The surface that this nanobody covers on its target, a DUF2187 domain-containing protein from Enterococcus, consists of a short helix, the loop that follows it and a run of β-strand, with a second loop alongside. All structures and binding effects described here are model predictions, not experimental findings.

Target sequence: MIQELVVGKSYEIQTKNFHRSFVGKIIDLSKERILVEIEQLSLIDSENFAVHAQVEVERLDIKRQLEDDYFFS

Starting nanobody: QVQLVESGGGLAQAGGSLRLSCAASGRTSSIKALAWFRQPPGKEREFVAAGTLGPFATYYADSVKGRFTISRDNAKNTVYLQMNSLKPEDTAVYYCAASRYPAQPGEEFVAYWGQGTQVTVSS

Modelled complex:
Amino acid sequence: MIQELVVGKSYEIQTKNFHRSFVGKIIDLSKERILVEIEQLSLIDSENFAVHAQVEVERLDIKRQLEDDYFFS
Amino acid sequence: QVQLVESGGGLAQAGGSLRLSCAASGRTSSIKALAWFRQPPGKEREFVAAGTLGPFATYYADSVKGRFTISRDNAKNTVYLQMNSLKPEDTAVYYCAASRYPAQPGEEFVAYWGQGTQVTVSS
């Protein structure tokens, strides 16, 4: 199924460059790229990334929208 | 020893564009990010933007967000700063900086500085 992605919404994201999932807000969405701003990440990933960094992700990296009250690791 | 080579500075009119480049050479294995700082006339040097050299991530000062874009070529020891919608307040000497810490945009984390390139934006 194709997940609907919305600029300005936050998502749980898993990529090969992160050890754990992180929370990212979509800030740019085009046919060729999805750009997210990191809102939350695990301590182990903070050695390579920080909150507010912008990273490009793939559509399949985006696991779920985080308007729920809980984030599961 | 790391050398940083800046290029692309010059004169632009307000609303115009310039593209800066910074290439790192030498013993670059410990360099995790390349950044741009600028020193406006009579002011302290300030952070502009950074790009990491491993998995790519970018950081921008609020004053340039949306107008400046940092990118990296396939060699990954070179970053570019595309400066669009230039304003007179962007006038400054722009310095490339190399850091051993990918998530640390402050000057206290800079290991190497370039010599700077002048950007002048006239109204």
């Amino acid at each position: 199924m194709i997940q609907e992605l919305v600029v300005g919404k936050s998502y749980e994201i898993q990529t090969k460059n992160f050890h754990r999932s992180f929370v990212g807000k979509i800030i740019d969405l085009s046919k060729e790229r999805i750009l997210v701003e990191i809102e939350q990440l695990s301590l182990i990933d903070s050695e390579n990334f920080a909150v507010h960094a912008q990273v490009e992700v793939e559509r399949l990296d985006i696991k779920r929208q985080l308007e729920d009250d809980y984030f599961f690791s | 020893q790391v050398q940083l080579v800046e290029s692309g500075g010059g004169l632009a009119q307000a609303g115009g564009s310039l593209r800066l480049s910074c290439a790192a050479s030498g013993r670059t294995s410990s360099i995790k990010a390349l950044a741009w700082f600028r020193q406006p006339p009579g002011k302290e040097r300030e952070f502009v933007a950074a790009g990491t050299l491993g998995p790519f991530a970018t950081y921008y000062a609020d004053s340039v967000k949306g107008r400046f874009t940092i990118s990296r070529d396939n060699a990954k020891n070179t970053v570019y700063l595309q400066m669009n919608s230039l304003k007179p307040e962007d006038t400054a000497v722009y310095y490339c900086a190399a850091s051993r810490y990918p998530a640390q945009p402050g000057e206290e984390f800079v290991a190497y500085w370039g010599q700077g390139t002048q950007v002048t934006v006239s109204s």

Residues are numbered sequentially along each chain, not by an antibody scheme. Initially, the binder's CDR2 lies against target N17, F49, A53 and Q54, framework Y60 also meets Q54, and CDR3 reaches target N48 and A50.

## Positions 55, 57 and 59

The first mutant changes CDR2 by P to Y at position 55, A to I at 57 and Y to V at 59. P55 rests against target N17 and F49, A57 against F49, and Y59 against A53. The mutant is predicted to perform worse than the starting design, which is kept. The model finds no reliable placement for it. Crowding near F49 or loss of the ring at 59 could be responsible.

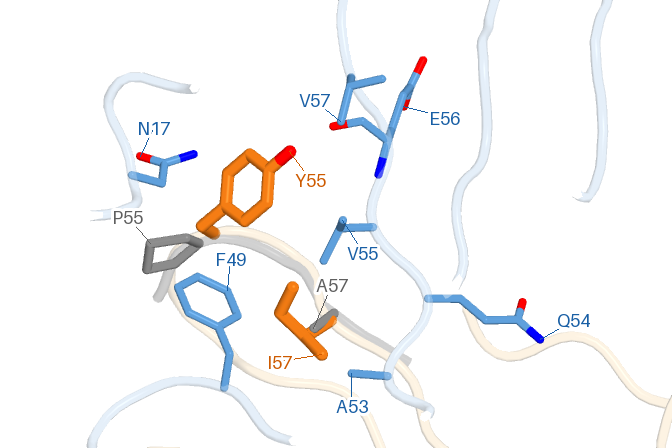
A to I at 57 and P to Y at 55, laid onto the earlier pose near target N17 and F49, with old side chains gray, new ones orange and target residues blue. Here and below, any dashes link polar atoms that lie close in one sampled model; the description keeps to bonds found in a majority of the models.

## Positions 55, 56 and 58

This mutant combines P to F at position 55, F to I at 56 and T to M at 58. P55 contacts target N17 and F49, F56 grazes Q54 and V55, and T58 forms a backbone-to-backbone hydrogen bond with Q54. With these mutations, recognition is predicted to improve, and all three are carried forward.

I56 takes over N17 and F49, while F55 has no stable contact. M58 keeps the hydrogen bond, which needs no side-chain atoms. Binder L53 also gains target N48 and F49, and Y59 gains A50. Better nonpolar cover of F49 may explain the gain, though no single mutation can be credited.

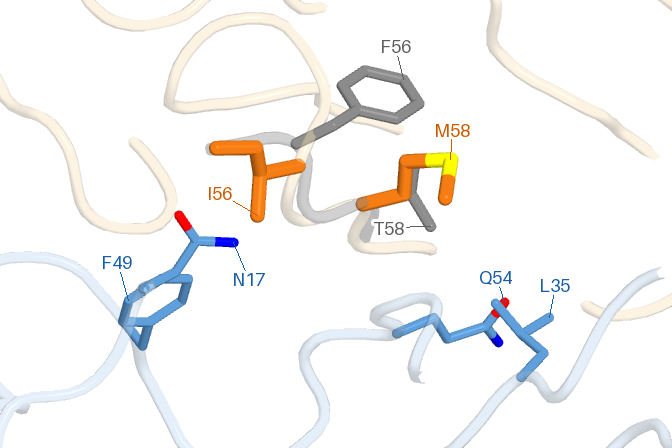
F to I at 56 and T to M at 58, with target N17, L35, F49 and Q54.

## Positions 53, 58 and 103

The mutations are L to S at position 53, M to D at 58 and, in CDR3, A to P at 103. L53 lies against target N48 and F49, M58 pairs with Q54, and A103 brushes E47 and N48. The mutant is expected to bind less avidly than the best design so far and is discarded. Its position on the target is uncertain, perhaps because two nonpolar side chains become polar.

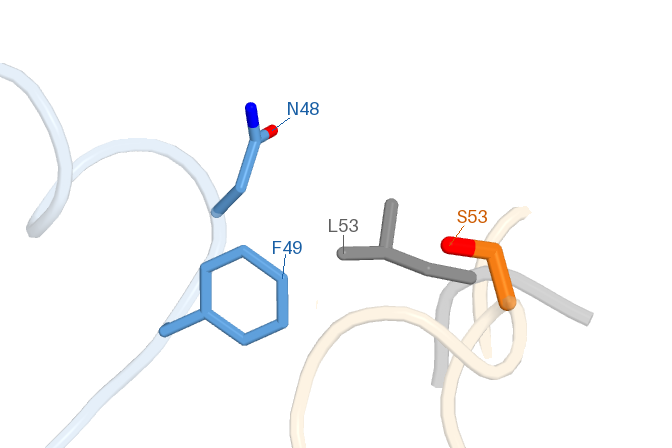
L to S at 53, laid onto the earlier pose beside target N48 and F49.

## Asparagine at position 52

T to N at position 52 alters a CDR2 residue with no lasting target contact. The mutant is predicted to perform worse than the best design so far, and threonine stays. No dependable complex emerges, and the contacts offer no explanation.

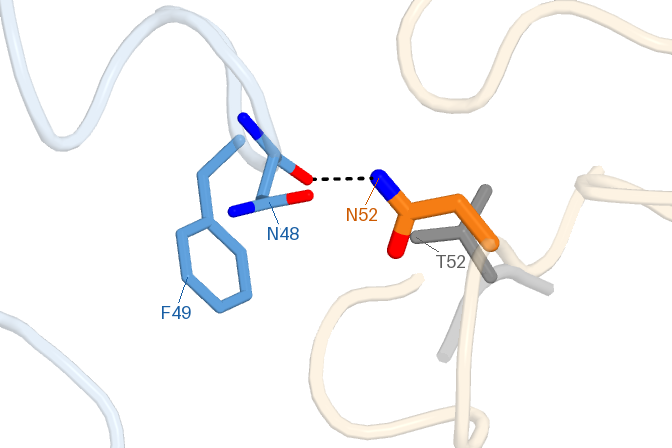
T to N at 52, near target N48 and F49.

## Serine at position 52

T to S at position 52 removes a methyl group from the same non-contacting residue. Modelled recognition improves, and the mutation is retained. S52 makes no stable contact either, so the effect is presumably indirect. A loop that prefers a small side chain here would fit both this result and that for asparagine.

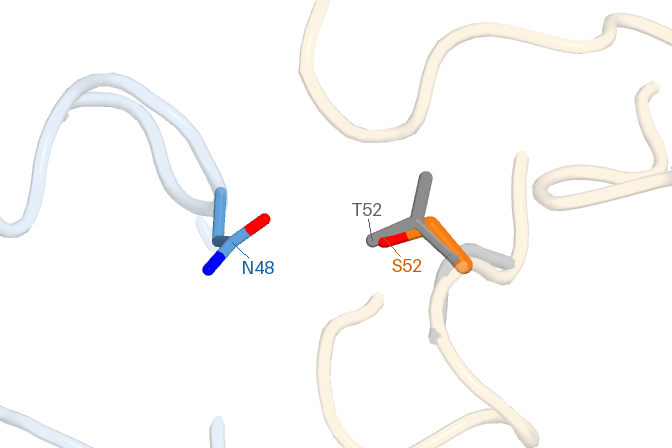
T to S at 52, near target N48.

## Serine at position 102

P to S at position 102 replaces a CDR3 proline that only skims target E47 and N48. The mutant is expected to bind far less avidly than the best design so far and is dropped. Serine skims the same residues, so contacts do not account for the loss. Proline restricts backbone rotation and may hold CDR3 in shape.

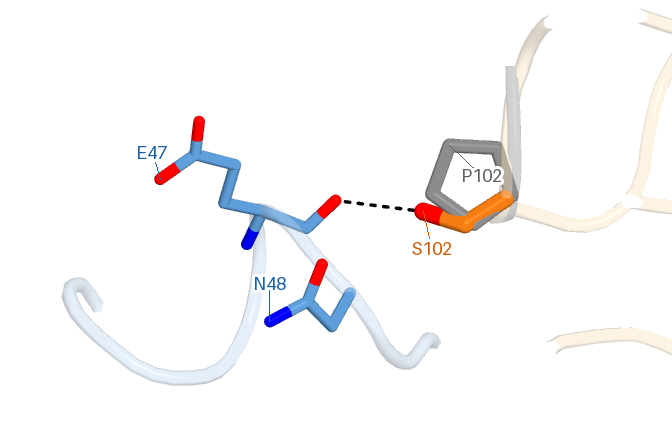
P to S at 102, beside target E47 and N48.

## Glycine at position 53

G lacks a side chain, so L to G at position 53 removes the group resting on target N48 and F49. The mutant is predicted to perform far worse than the best design so far, and leucine stays. The model cannot place it with confidence. Glycine probably leaves F49 less covered and may also loosen CDR2.

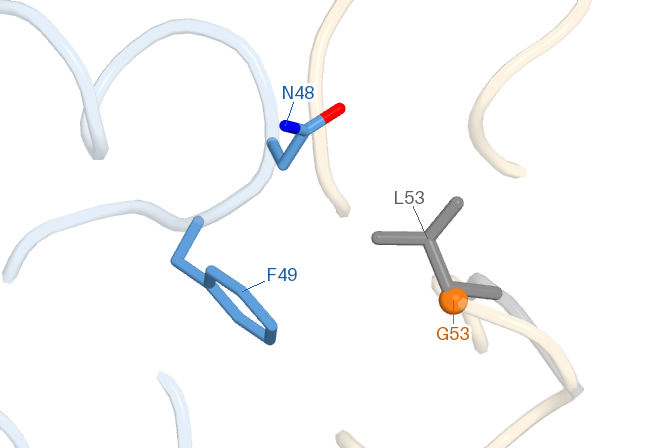
L to G at 53, beside target N48 and F49.

## Tyrosine at position 102

P to Y at position 102 puts a large ring where proline lightly touches target E47 and N48. Recognition is predicted to deteriorate sharply, and the mutation is rejected. No reliable arrangement is found. Since both small and large replacements fare badly, loss of proline's rigidity is a likelier cause than size.

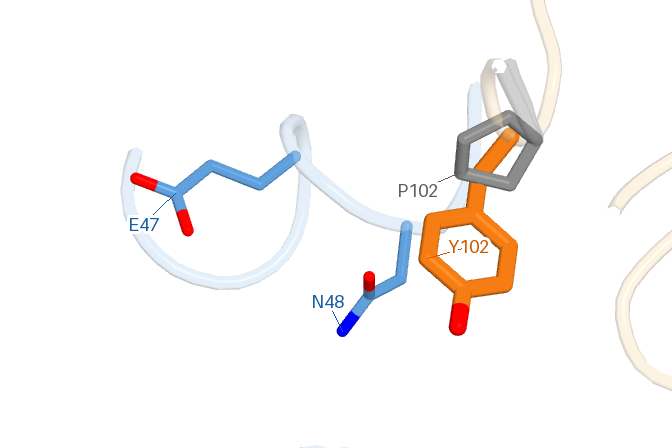
P to Y at 102, beside target E47 and N48.

## Positions 53, 56 and 103

This mutant carries L to W at position 53, I to F at 56 and A to K at 103. L53 contacts target N48 and F49, I56 contacts N17 and F49, and A103 now lies against F49. The mutant is expected to bind more avidly and becomes the best design so far.

K103 hydrogen-bonds to the backbone of target S46 and lies along N48, F49 and A50. W53 has no stable contact, F56 just reaches Q54 and V55, and binder F55 takes up N17, F49 and target V55. Lysine plausibly helps, since its hydrocarbon stem can cover nonpolar surface while its amine reaches a carbonyl, but its contribution is not isolated.

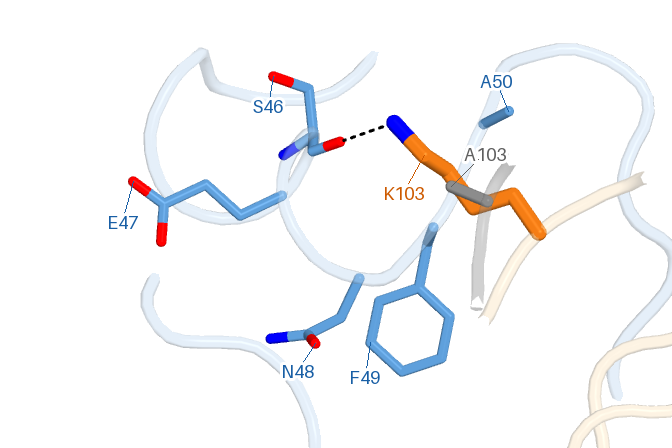
A to K at 103, with target S46, E47, N48, F49 and A50.

## Positions 55, 59 and 102

The mutations are F to L at position 55, Y to T at 59 and P to G at 102. F55 covers target N17, F49 and V55, and P102 grazes E47 and N48. Y59 rests on A50 and A53 and hydrogen-bonds to the A50 backbone. The mutant is predicted to perform far worse than the best design so far and is set aside. Its placement is unresolved. Losing the proline might suffice, although two contacting rings also disappear.

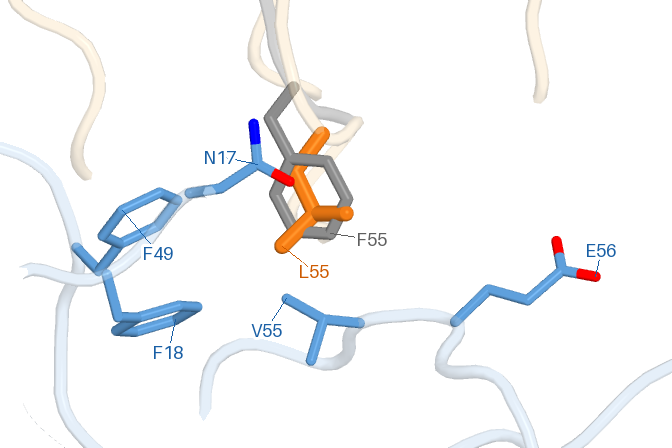
F to L at 55, with target N17, F18, F49 and V55.

## Positions 55, 57 and 58

F to L at position 55 now accompanies A to S at 57 and M to Q at 58. F55 contacts target N17, F49 and V55, A57 touches F49, and M58 both rests on and hydrogen-bonds to Q54. Computed recognition deteriorates greatly, and none of the three is kept. The model settles on no binding mode. Reduced nonpolar contact around F49 is one possible cause.

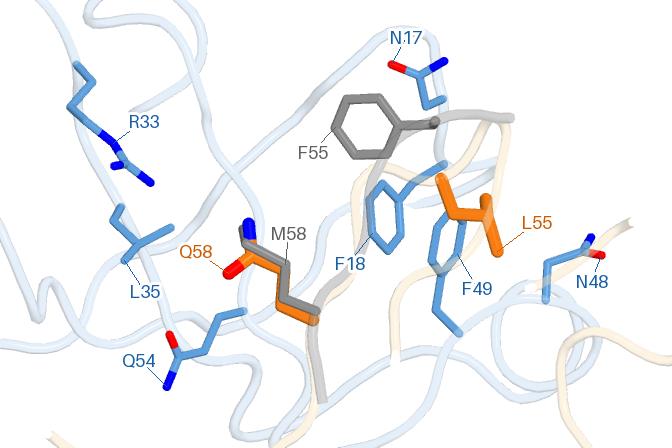
F to L at 55 and M to Q at 58, laid onto the earlier pose near target N17, F49 and Q54.

## Isoleucine at position 56

F to I at position 56 is made alone, replacing a ring that scarcely reaches target Q54 and V55. The mutant is expected to bind more avidly than the best design so far and takes its place.

I56 again sits against N17 and F49, and binder F55 loses its contacts. W53 now lies on target N48 and F49 and hydrogen-bonds to the N48 backbone. The compact, branched isoleucine appears to favor a CDR2 arrangement that brings the tryptophan into use. The preceding improvement may therefore have come despite F56.

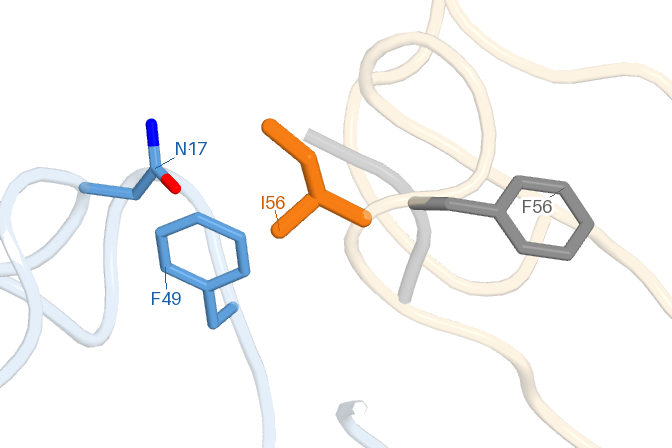
F to I at 56, with target N17 and F49.

## Position 102 revisited

P to S at position 102 is repeated in the new background, where proline still only brushes target E47 and N48. The mutant is predicted to perform far worse than the best design so far, and proline stays. Serine's contacts are equally marginal, again suggesting a role in loop shape.

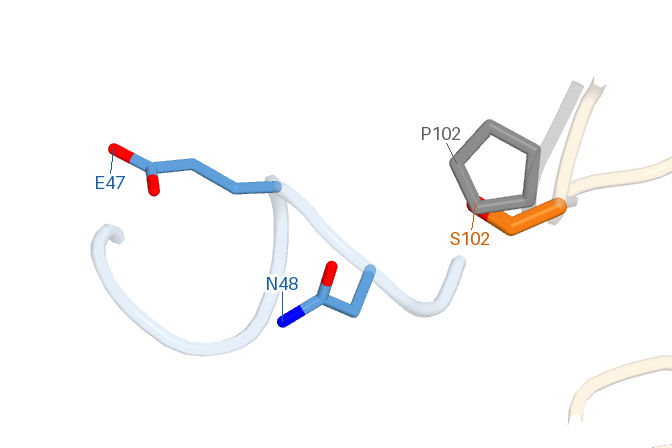
P to S at 102, with target E47 and N48.

## Tryptophan at position 59

Y to W at position 59 enlarges the ring that lies on target A50 and A53 and hydrogen-bonds to the A50 backbone. Recognition is predicted to deteriorate severely, and tyrosine is kept. No trustworthy complex is obtained. Tryptophan may fit poorly, and its ring NH is unlikely to reach where the hydroxyl does.

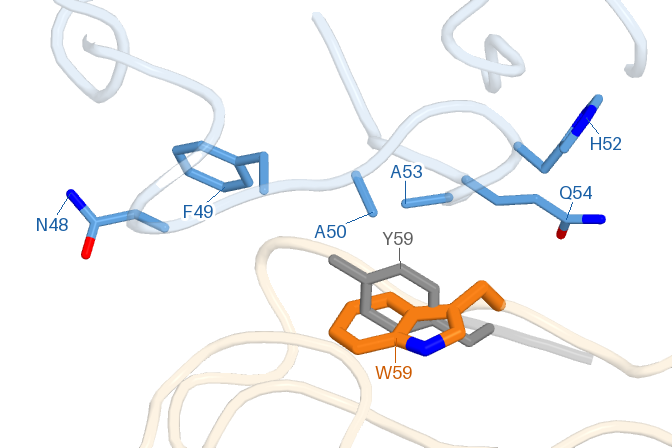
Y to W at 59, with target F49, A50, H52 and A53.

## Positions 56, 58 and 109

This mutant combines I to F at position 56, M to T at 58 and, in CDR3, F to Y at 109. I56 contacts target N17 and F49, M58 lies against and pairs with Q54, and F109 has no lasting contact. The mutant is expected to bind much less avidly than the best design so far and is discarded.

F56 only grazes Q54 and V55, and W53 loses its contacts as F55 regains its own. T58 keeps the backbone pairing and adds a hydrogen bond to the Q54 backbone, but no longer rests against that residue. Y109 remains out of contact. Undoing the favorable isoleucine probably explains part of the loss.

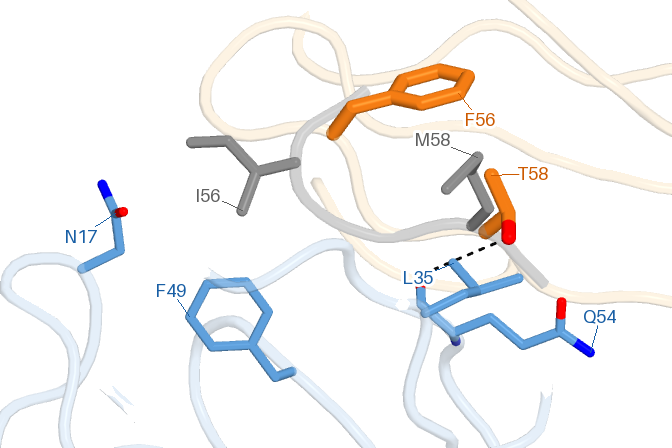
M to T at 58 and I to F at 56, with target N17, L35, F49 and Q54.

## Positions 56, 57 and 102

The mutations are I to S at position 56, A to Q at 57 and P to K at 102. I56 meets target N17 and F49, A57 meets F49, and P102 skims E47 and N48. The mutant is predicted to perform far worse than the best design so far and is rejected. It cannot be placed reliably. Polar groups beside F49 and removal of the proline are both plausible causes.

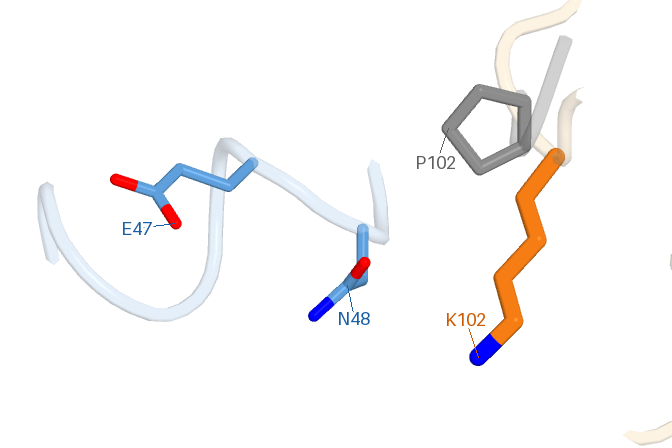
P to K at 102, laid onto the earlier pose beside target E47 and N48.

## Phenylalanine at position 59

Y to F at position 59 removes only the hydroxyl from the residue that contacts target A53 and hydrogen-bonds to the A50 backbone. Modelled recognition deteriorates sharply, so tyrosine remains. The binding mode becomes uncertain. Together with the tryptophan result, this suggests that a ring is insufficient without a well-placed hydroxyl.

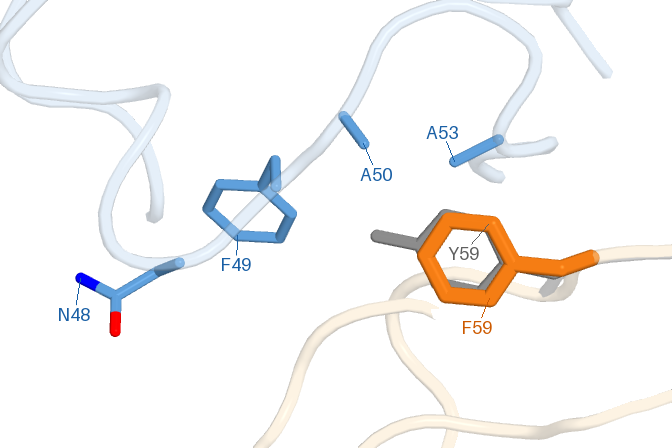
Y to F at 59, with target N48, F49, A50 and A53.

## Positions 58, 102 and 103

This mutant has M to L at position 58, P to H at 102 and K to E at 103. M58 pairs with target Q54, P102 brushes E47 and N48, and K103 bonds to the S46 backbone while covering N48, F49 and A50. The mutant is expected to bind far less avidly than the best design so far and is dropped. No convincing placement emerges. Glutamate cannot donate lysine's hydrogen bond and may repel target E47, but the lost proline could equally be responsible.

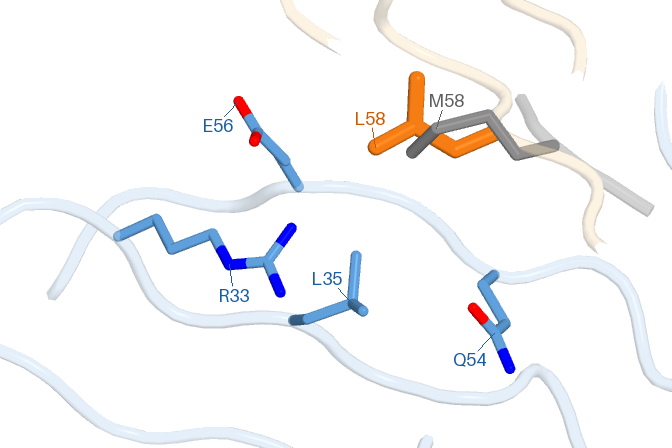
M to L at 58, with target R33, L35, Q54 and E56.

## The resulting design

The best design overall is the one produced by the lone F to I mutation at position 56. It differs from the start at S52, W53, F55, I56, M58 and K103. It is predicted to bind far better, with a confidently modelled interface that includes a salt bridge between framework K65 and target E37.

Final nanobody: QVQLVESGGGLAQAGGSLRLSCAASGRTSSIKALAWFRQPPGKEREFVAAGSWGFIAMYYADSVKGRFTISRDNAKNTVYLQMNSLKPEDTAVYYCAASRYPKQPGEEFVAYWGQGTQVTVSS

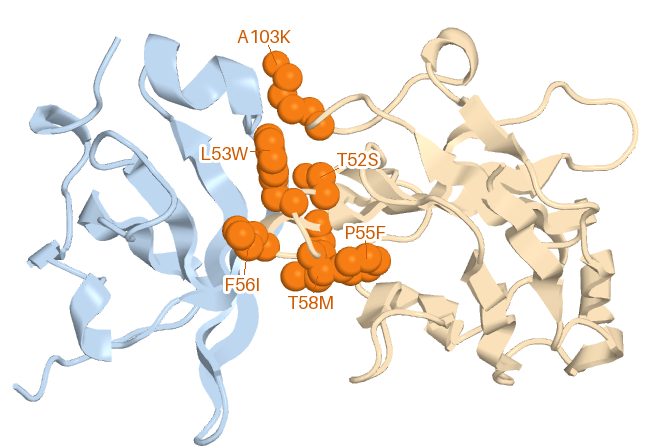
The final complex, with the target pale blue, the binder pale orange and the side chains that differ from the start as orange spheres.

The predictions favor a binder that surrounds target F49 with nonpolar surface: a bulky residue at 53, isoleucine at 56, alanine at 57 and the stem of lysine at 103. They also favor hydrogen bonds to the target's backbone, from K103 to S46, W53 to N48, Y59 to A50 and the main chain of M58 to Q54, against which binder Y60 also rests. The support for W53, A57, M58 and K103 is less direct, because these identities are tested only in combined mutations.

Single mutations give the clearest predicted preferences: serine at 52, isoleucine over phenylalanine at 56, tyrosine with its hydroxyl at 59, and proline at 102 despite its slight contact. The predictions argue against asparagine at 52, glycine at 53, other rings at 59 and replacement of P102, and more tentatively against polar substitutions in CDR2 beside target F49.